User: A leucine on a target helix lies at the heart of this site, between a glutamate and a proline-containing loop. The target is a SnoaL-like domain-containing protein from Micrococcaceae.

Target sequence: MAIRIITEPNCGNAPRHEITRRFAVALASADTSELELLVSPDAEWDILGKLSCRGIPAIIESAGLSPASVELRVLSVITHGREASIDGEVLYENGHVMNFCHVVRFANAAKTAAITRIRTYQASSNR

Starting minibinder: MSFVERIRRRARGVSSAELAEVARVLLEGDEGALSALPERAQRYAYILAEYYSRDELREIAAQ

In silico complex, binder last:
């Protein structure tokens, strides 16, 4: 099922902003093919103080266990060098809302470099 | 399609039996039992607890 994407104005449209936005969408929608395209096979995903995943299979598994996402609202995207951050909200089909920030690191400075590390800060809004 | 079947489709490779066990452990609230789960199952526990209501956990546990 297609996720509705709402992007706040002025989130930028540079290539690295685009890739970072694509990553957040892929993660929220548990899009296996897109995650495998954007994320390095040996990437690490840490949700601060909560859990750590190593490798794309574990990341895909974990993304798939959440409820289906209905809407992703992107509030900001910031990129600099090999790092980027994206924050926003995900609304799930069961009414759950998650406020997130993903800080990602790319393998190198190339615009097509894969993501090698993801640090996520998130908080539920009870709904 | 049932909500549990939707989980199974999104999380390919995750055992229904393992998820049901994790949901049961969460519902019992026994911290010792949670700590005794394999690391992978502890990840599942965090995700299930963070995203699902107790009624939804009961549905998962019934599998």
């Amino acid at each position: 099922m297609a996720i509705r994407i709402i992007t706040e104005p002025n989130c930028g449209n540079a290539p690295r902003h685009e890739i970072t936005r694509r990553f957040a969408v892929a993660l929220a929608s548990a899009d296996t093919s897109e995650l495998e395209l954007l994320v390095s096979p040996d990437a690490e995903w840490d949700i601060l103080g909560k859990l750590s995943c190593r490798g794309i299979p574990a990341i895909i598994e974990s993304a798939g266990l959440s409820p289906a996402s209905v809407e992703l609202r992107v509030l900001s995207v910031i990129t600099h060098g090999r790092e980027a951050s994206i924050d926003g909200e995900v609304l799930y089909e069961n009414g759950h809302v998650m406020n997130f920030c993903h800080v990602v690191r790319f393998a190198n400075a190339a615009k097509t470099a894969a993501i090698t590390r993801i640090r996520t800060y998130q908080a539920s809004s009870n709904r | 399609m049932s909500f549990v079947e939707r989980i199974r489709r999104r999380a390919r490779g995750v055992s229904s039996a393992e998820l049901a066990e994790v949901a049961r452990v969460l519902l019992e609230g026994d911290e010792g039992a949670l700590s005794a789960l394999p690391e992978r199952a502890q990840r599942y526990a965090y995700i299930l607890a963070e995203y699902y209501s107790r009624d939804e956990l009961r549905e998962i546990a019934a599998q």

Advisor: All the structures and binding outcomes here come from computation, not measurement. Each candidate is compared with the reference, the best binder so far.

User: Binder Arg40 grazes target Glu61. Does R40F push predicted affinity up or down?

Advisor: Down. Phenylalanine makes no lasting contact, and losing a positive charge near the glutamate may be the cost.

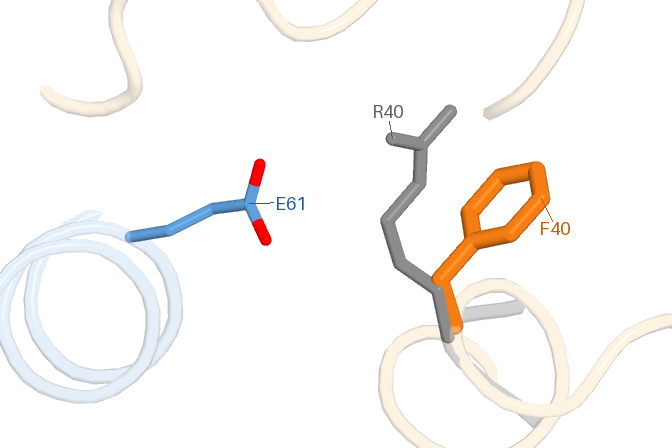
R40F near target Glu61, with the old side chain gray, the new one orange and target residues blue. Only one of the repeated predictions is pictured each time, with dashes for its possible hydrogen bonds; the text counts only contacts that most of the models share.

User: Binder Tyr52 rests against target Leu65, Ser66 and Pro67, hydrogen-bonding to the backbone of the first two. Would Y52L be expected to raise or lower binding?

Advisor: Lower it sharply. No reliable binding arrangement emerges, probably because leucine lacks tyrosine's hydroxyl and broad ring.

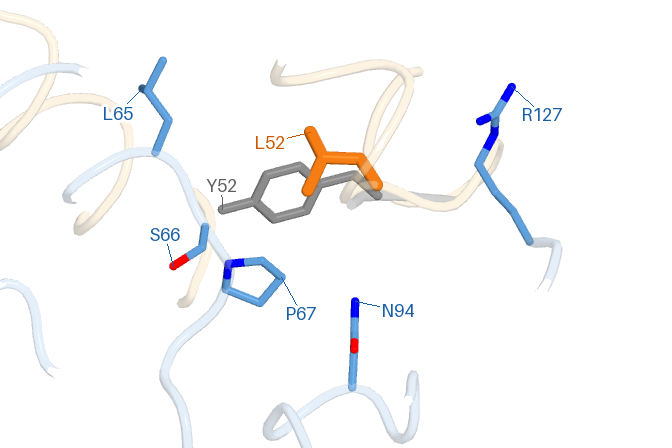
Y52L with target Leu65, Ser66, Pro67 and Asn94.

User: Binder Ala20 is off the interface, while Tyr46 touches target Ile47, Lys50 and Leu51 and hydrogen-bonds to Gln122. Estimate the effect of A20V+Y46I.

Advisor: Binding likely improves, making this the reference. Binder Val20 stays clear, Ile46 contacts target Lys50 and Leu51, and binder Glu50 gains a salt bridge to Lys50. A compact hydrophobe may suit that strand, though neither mutation is tested alone.

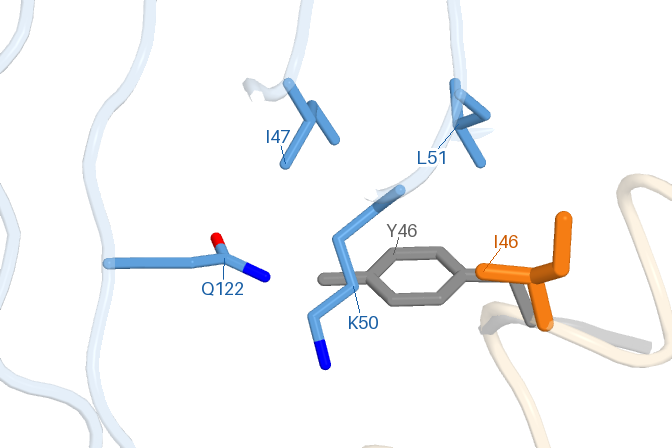
Y46I with target Ile47, Lys50, Leu51 and Gln122.

User: Besides that bridge, binder Glu50 contacts target His96, Met98 and Ser124. Binder Tyr51 lies against target Ser66, Pro67, Tyr92, His96 and Met98. Characterise I46Y+E50D+Y51F, which also replaces that isoleucine.

Advisor: Strongly unfavourable, as modelled. Phenylalanine keeps those contacts and aspartate keeps the bridge, but aspartate loses target Met98 and the restored tyrosine misses Leu51. Looser packing may contribute, but no single culprit is isolated.

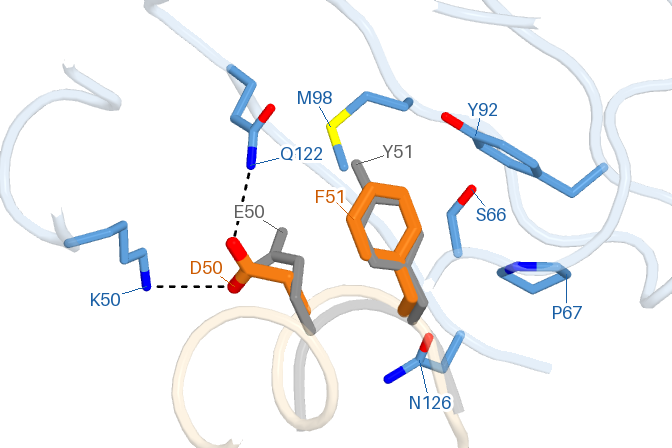
Y51F and E50D with target Lys50, Pro67, Tyr92 and Met98.

User: Binder Tyr44 touches target Leu65 and hydrogen-bonds to Glu61, Val25 makes no contact, and Glu50 still pairs with target Lys50. Does V25I+Y44R+E50D move predicted affinity up or down?

Advisor: Down. Binder Ile25 stays clear, Asp50 bridges to target Lys50, and Arg44 bridges to Glu61 while touching Leu65. A charged group may sit poorly beside that leucine, though the mutations are not separated.

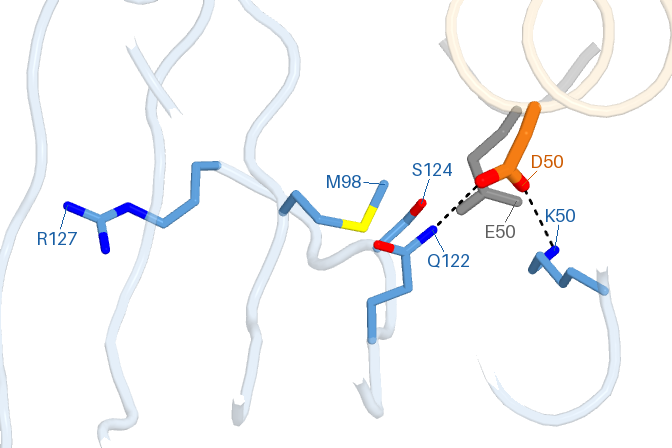
E50D with target Lys50, Met98, Gln122 and Ser124.

User: Binder Gly13 only brushes target Glu61. With Tyr44 and Glu50 as before, should G13T+Y44M+E50D raise or lower binding?

Advisor: Raise it, most likely, and this becomes the reference. Binder Thr13 hydrogen-bonds to target Glu61, Met44 lies against Leu65, and Asp50 keeps the Lys50 bridge and bonds to Gln122. A polar partner for the glutamate and a nonpolar one for the leucine plausibly help. E50D also appears in weaker candidates, so its own effect is unclear.

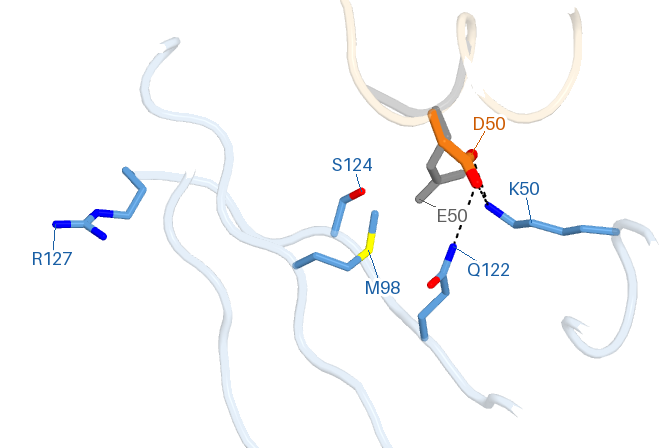
E50D with target Lys50, Met98, Gln122 and Ser124.

User: Binder Arg40 now forms a salt bridge with target Glu61, Tyr52 holds the Ser66–Pro67 loop, and Glu56 hydrogen-bonds to target Asn94. Estimate the effect of R40T+Y52K+E56Y.

Advisor: It likely impairs binding severely, and the binder cannot be placed with confidence. Losing its Tyr52 could suffice, judging by Y52L, but the other mutations may contribute.

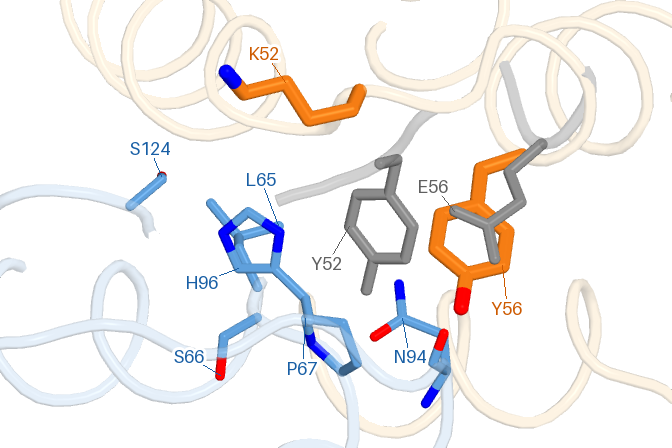
E56Y and Y52K laid onto the earlier pose, with target Leu65, Ser66, Pro67 and Asn94.

User: Binder Arg6 pairs with target Glu93, and Leu19 skims Leu65. Binder Arg10 lies along target Gly64, Pro67 and Ala68, bonding to Ser66's backbone. Characterise R6P+R10K+L19F.

Advisor: Very unfavourable in the prediction. The binder shifts: its Phe19 touches target Leu65, but Pro6 moves to target Ala2 and Lys10 only grazes the Ser29–Thr32 stretch. Proline may distort the first helix, and lysine lacks arginine's flat, hydrogen-bonding tip.

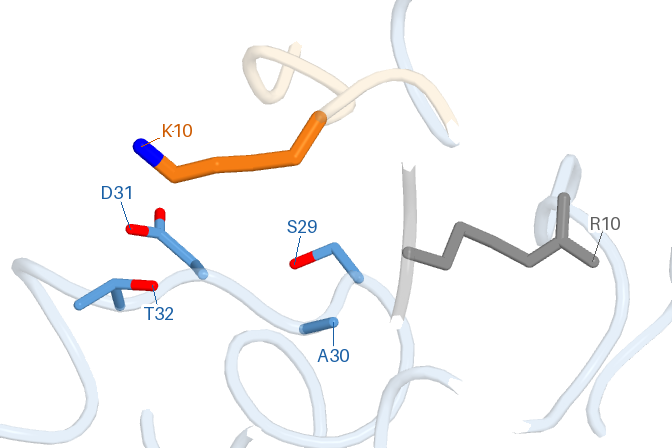
R10K with target Ser29, Ala30, Asp31 and Thr32, the old binder laid onto the new pose.

User: Binder Ser35 lies off the interface. Does S35E send predicted affinity up or down?

Advisor: Neither, it seems. The glutamate finds no target partner.

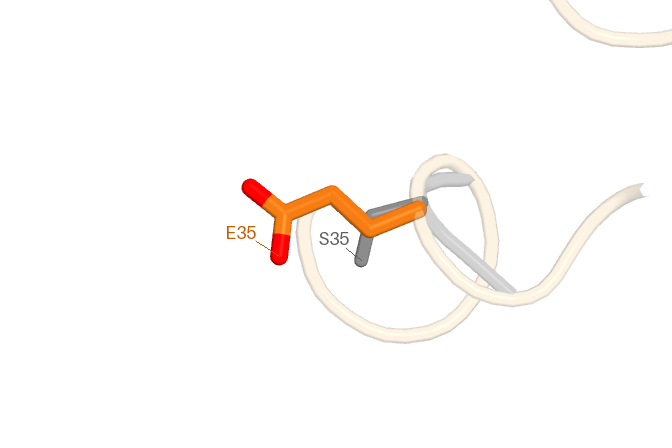
S35E, with no target residue close enough to draw.

User: Binder Ile7 touches target Leu65, Ala11 fits against Gly64 and Leu65, and Arg40 pairs with Glu61. Would I7V+A11Q+R40S be expected to raise or lower binding?

Advisor: Lower it greatly, with no dependable complex. Glutamine may crowd the target helix, while valine shortens a hydrophobic contact and serine removes a charge; their shares are unknown.

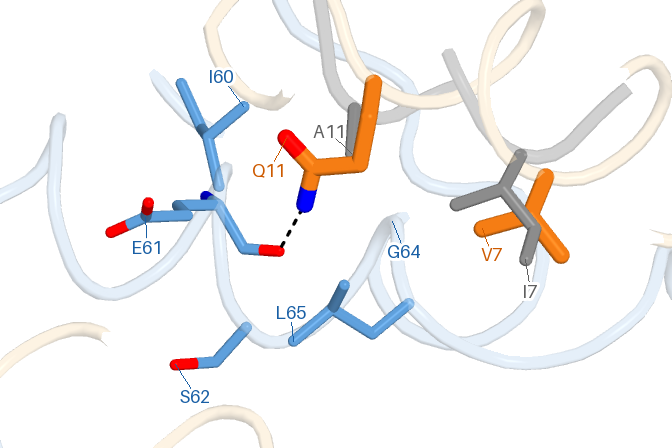
A11Q and I7V with target Glu61, Gly64 and Leu65.

User: Binder Phe3 has no lasting target contact. Estimate the effect of F3V.

Advisor: Binding likely improves, and the reference now carries it. Valine makes no steady contact either, so the contacts offer no explanation.

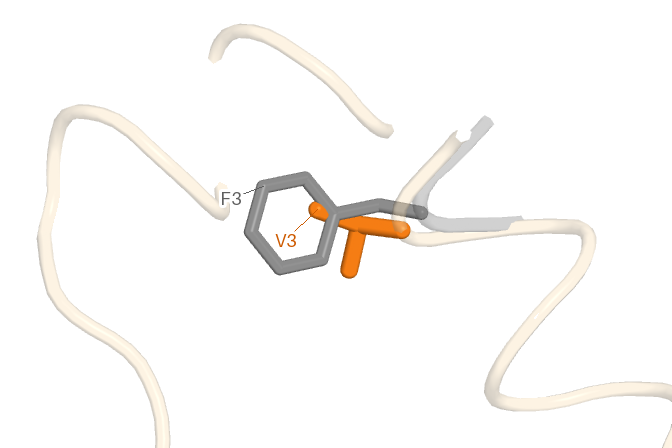
F3V, with no target residue within drawing range.

User: Binder Ile7 still rests on target Leu65. Characterise I7T.

Advisor: Strongly unfavourable for predicted binding. Threonine still reaches the leucine, but a smaller, polar side chain probably covers it poorly.

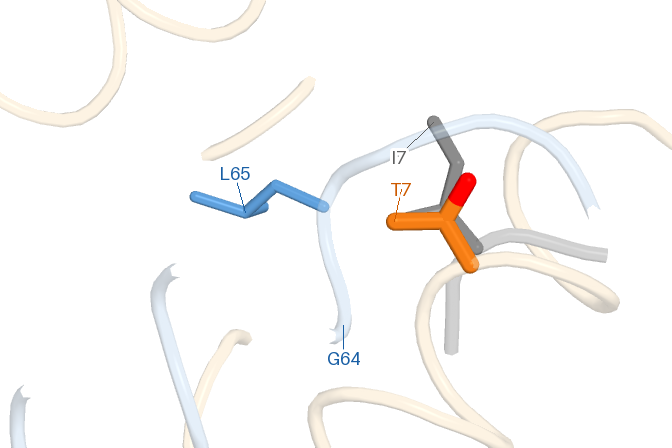
I7T with target Gly64 and Leu65.

User: Binder Arg24 and Leu26 make no stable target contact. Does R24K+L26I take predicted affinity up or down?

Advisor: Neither, apparently. Both replacements preserve the chemistry and stay off the interface.

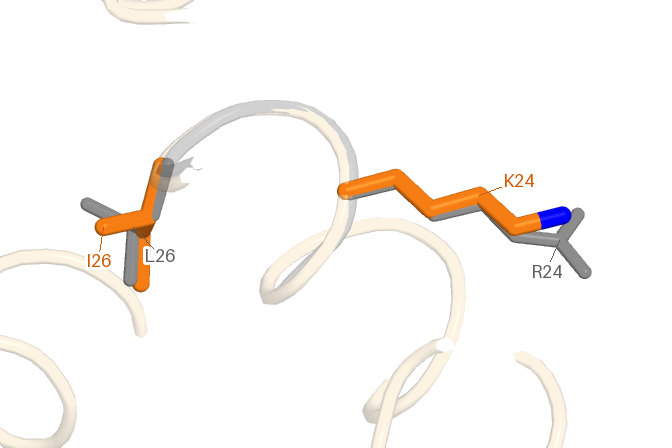
R24K and L26I, with no target residue near enough to show.

User: Binder Ala45 sits on the main contact helix without engaging the target. Should A45V raise or lower binding?

Advisor: It would likely leave binding about the same. Valine makes no contact either.

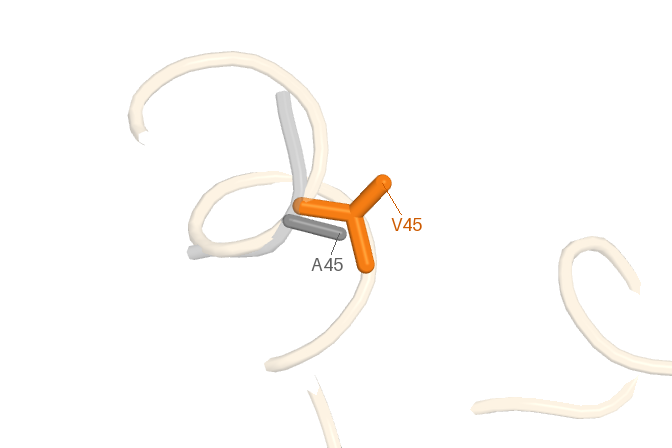
A45V, with no target residue close enough to draw.

User: Binder Arg10 still spans target Gly64, Pro67 and Ala68 and bonds to Ser66's backbone. Estimate the effect of R10N.

Advisor: It likely impairs binding heavily. Asparagine touches target Ala30 and Gly64 but loses the loop, probably because it is too short.

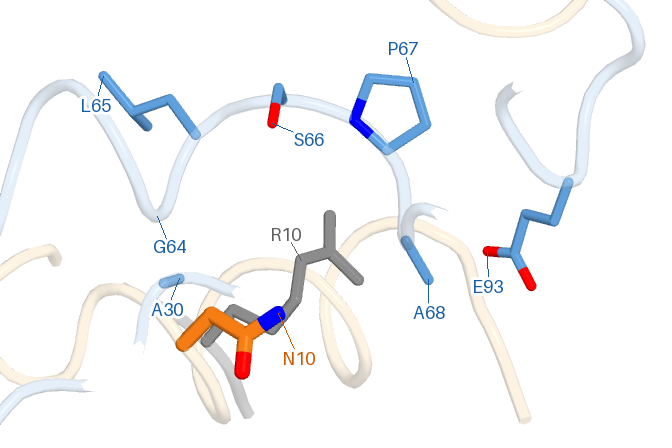
R10N with target Ala30, Gly64, Ser66, Pro67 and Ala68.

User: Binder Ser35 remains off the interface. Characterise S35E on the present reference.

Advisor: Neutral: predicted binding is essentially unaltered, and the glutamate again contacts nothing on the target.

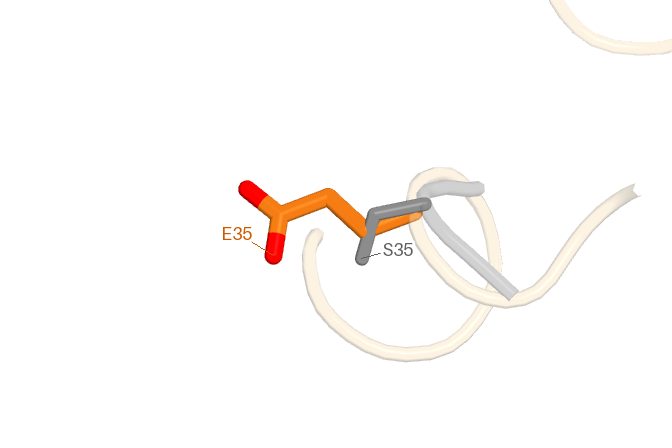
S35E, with no target residue within drawing range.

User: Binder Met44 touches target Leu65, and Tyr52 holds Leu65, Ser66 and Pro67. Does M44L+Y52Q push predicted affinity up or down?

Advisor: Far down, with no trustworthy placement. Glutamine can hydrogen-bond but has no ring, which fits a need for tyrosine here. M44L cannot be judged separately.

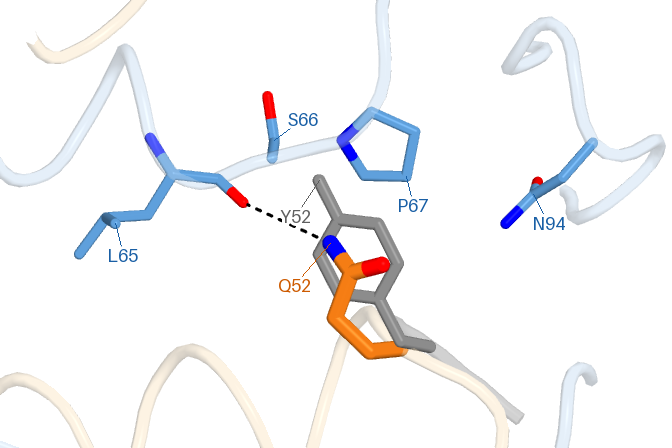
Y52Q with target Leu65, Ser66, Pro67 and Asn94.

User: Neither Arg9 nor Arg24 of the binder engages the target. Would R9A+R24K be expected to raise or lower binding?

Advisor: Neither, most likely. Both replacements stay clear of the target, suggesting that an arginine's value depends on having a partner.

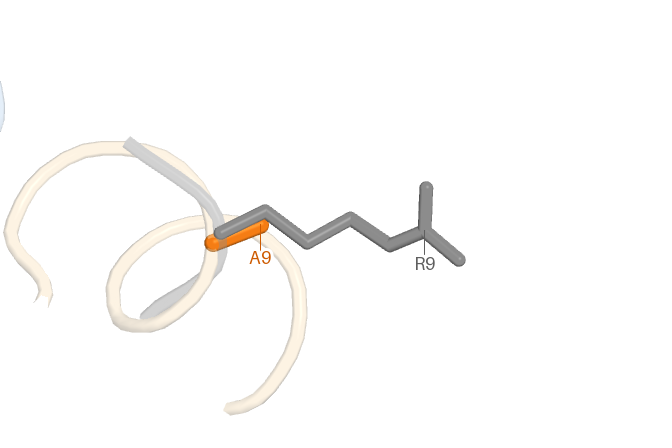
R9A and R24K, with no target residue near enough to show.

User: Which design comes out best, and what does this target want?

Advisor: The best carries F3V+G13T+A20V+Y44M+Y46I+E50D. It has a confidently modelled interface and is predicted to bind far better than the start.

Final sequence: MSVVERIRRRARTVSSAELVEVARVLLEGDEGALSALPERAQRMAIILADYYSRDELREIAAQ

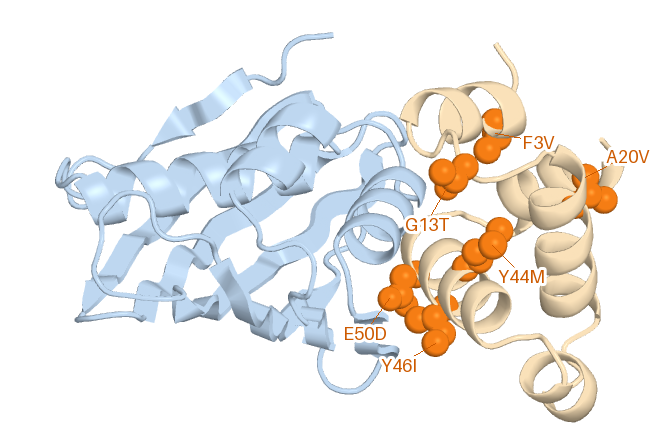
The final complex, with the target pale blue, the binder pale orange and side chains that differ from the start as orange spheres.

The predictions favor nonpolar cover for target Leu65, from binder Ile7, Ala11, Met44 and Ile47. The target's Ser66–Pro67 loop suits long or aromatic side chains that both pack and hydrogen-bond to its backbone, namely binder Arg10 and Tyr52, with Tyr51 alongside.

Around this core, target Glu61 takes a hydrogen bond from binder Thr13 and a salt bridge from Arg40. Target Lys50 and Leu51 accept the compact binder Ile46, with Asp50 answering the lysine's charge. Binder Arg6 and Glu56 meet target Glu93 and Asn94. Support is firmest for binder Ile7, Arg10, Arg40 and Tyr52, each tested alone, and valine is favored over phenylalanine at position 3 for unclear reasons.

The predictions argue against polarity at binder position 7, shortening Arg10, removing Arg40's charge or replacing Tyr52. Less certainly, they discourage proline at 6, bulk at 11 and positive charge at 44.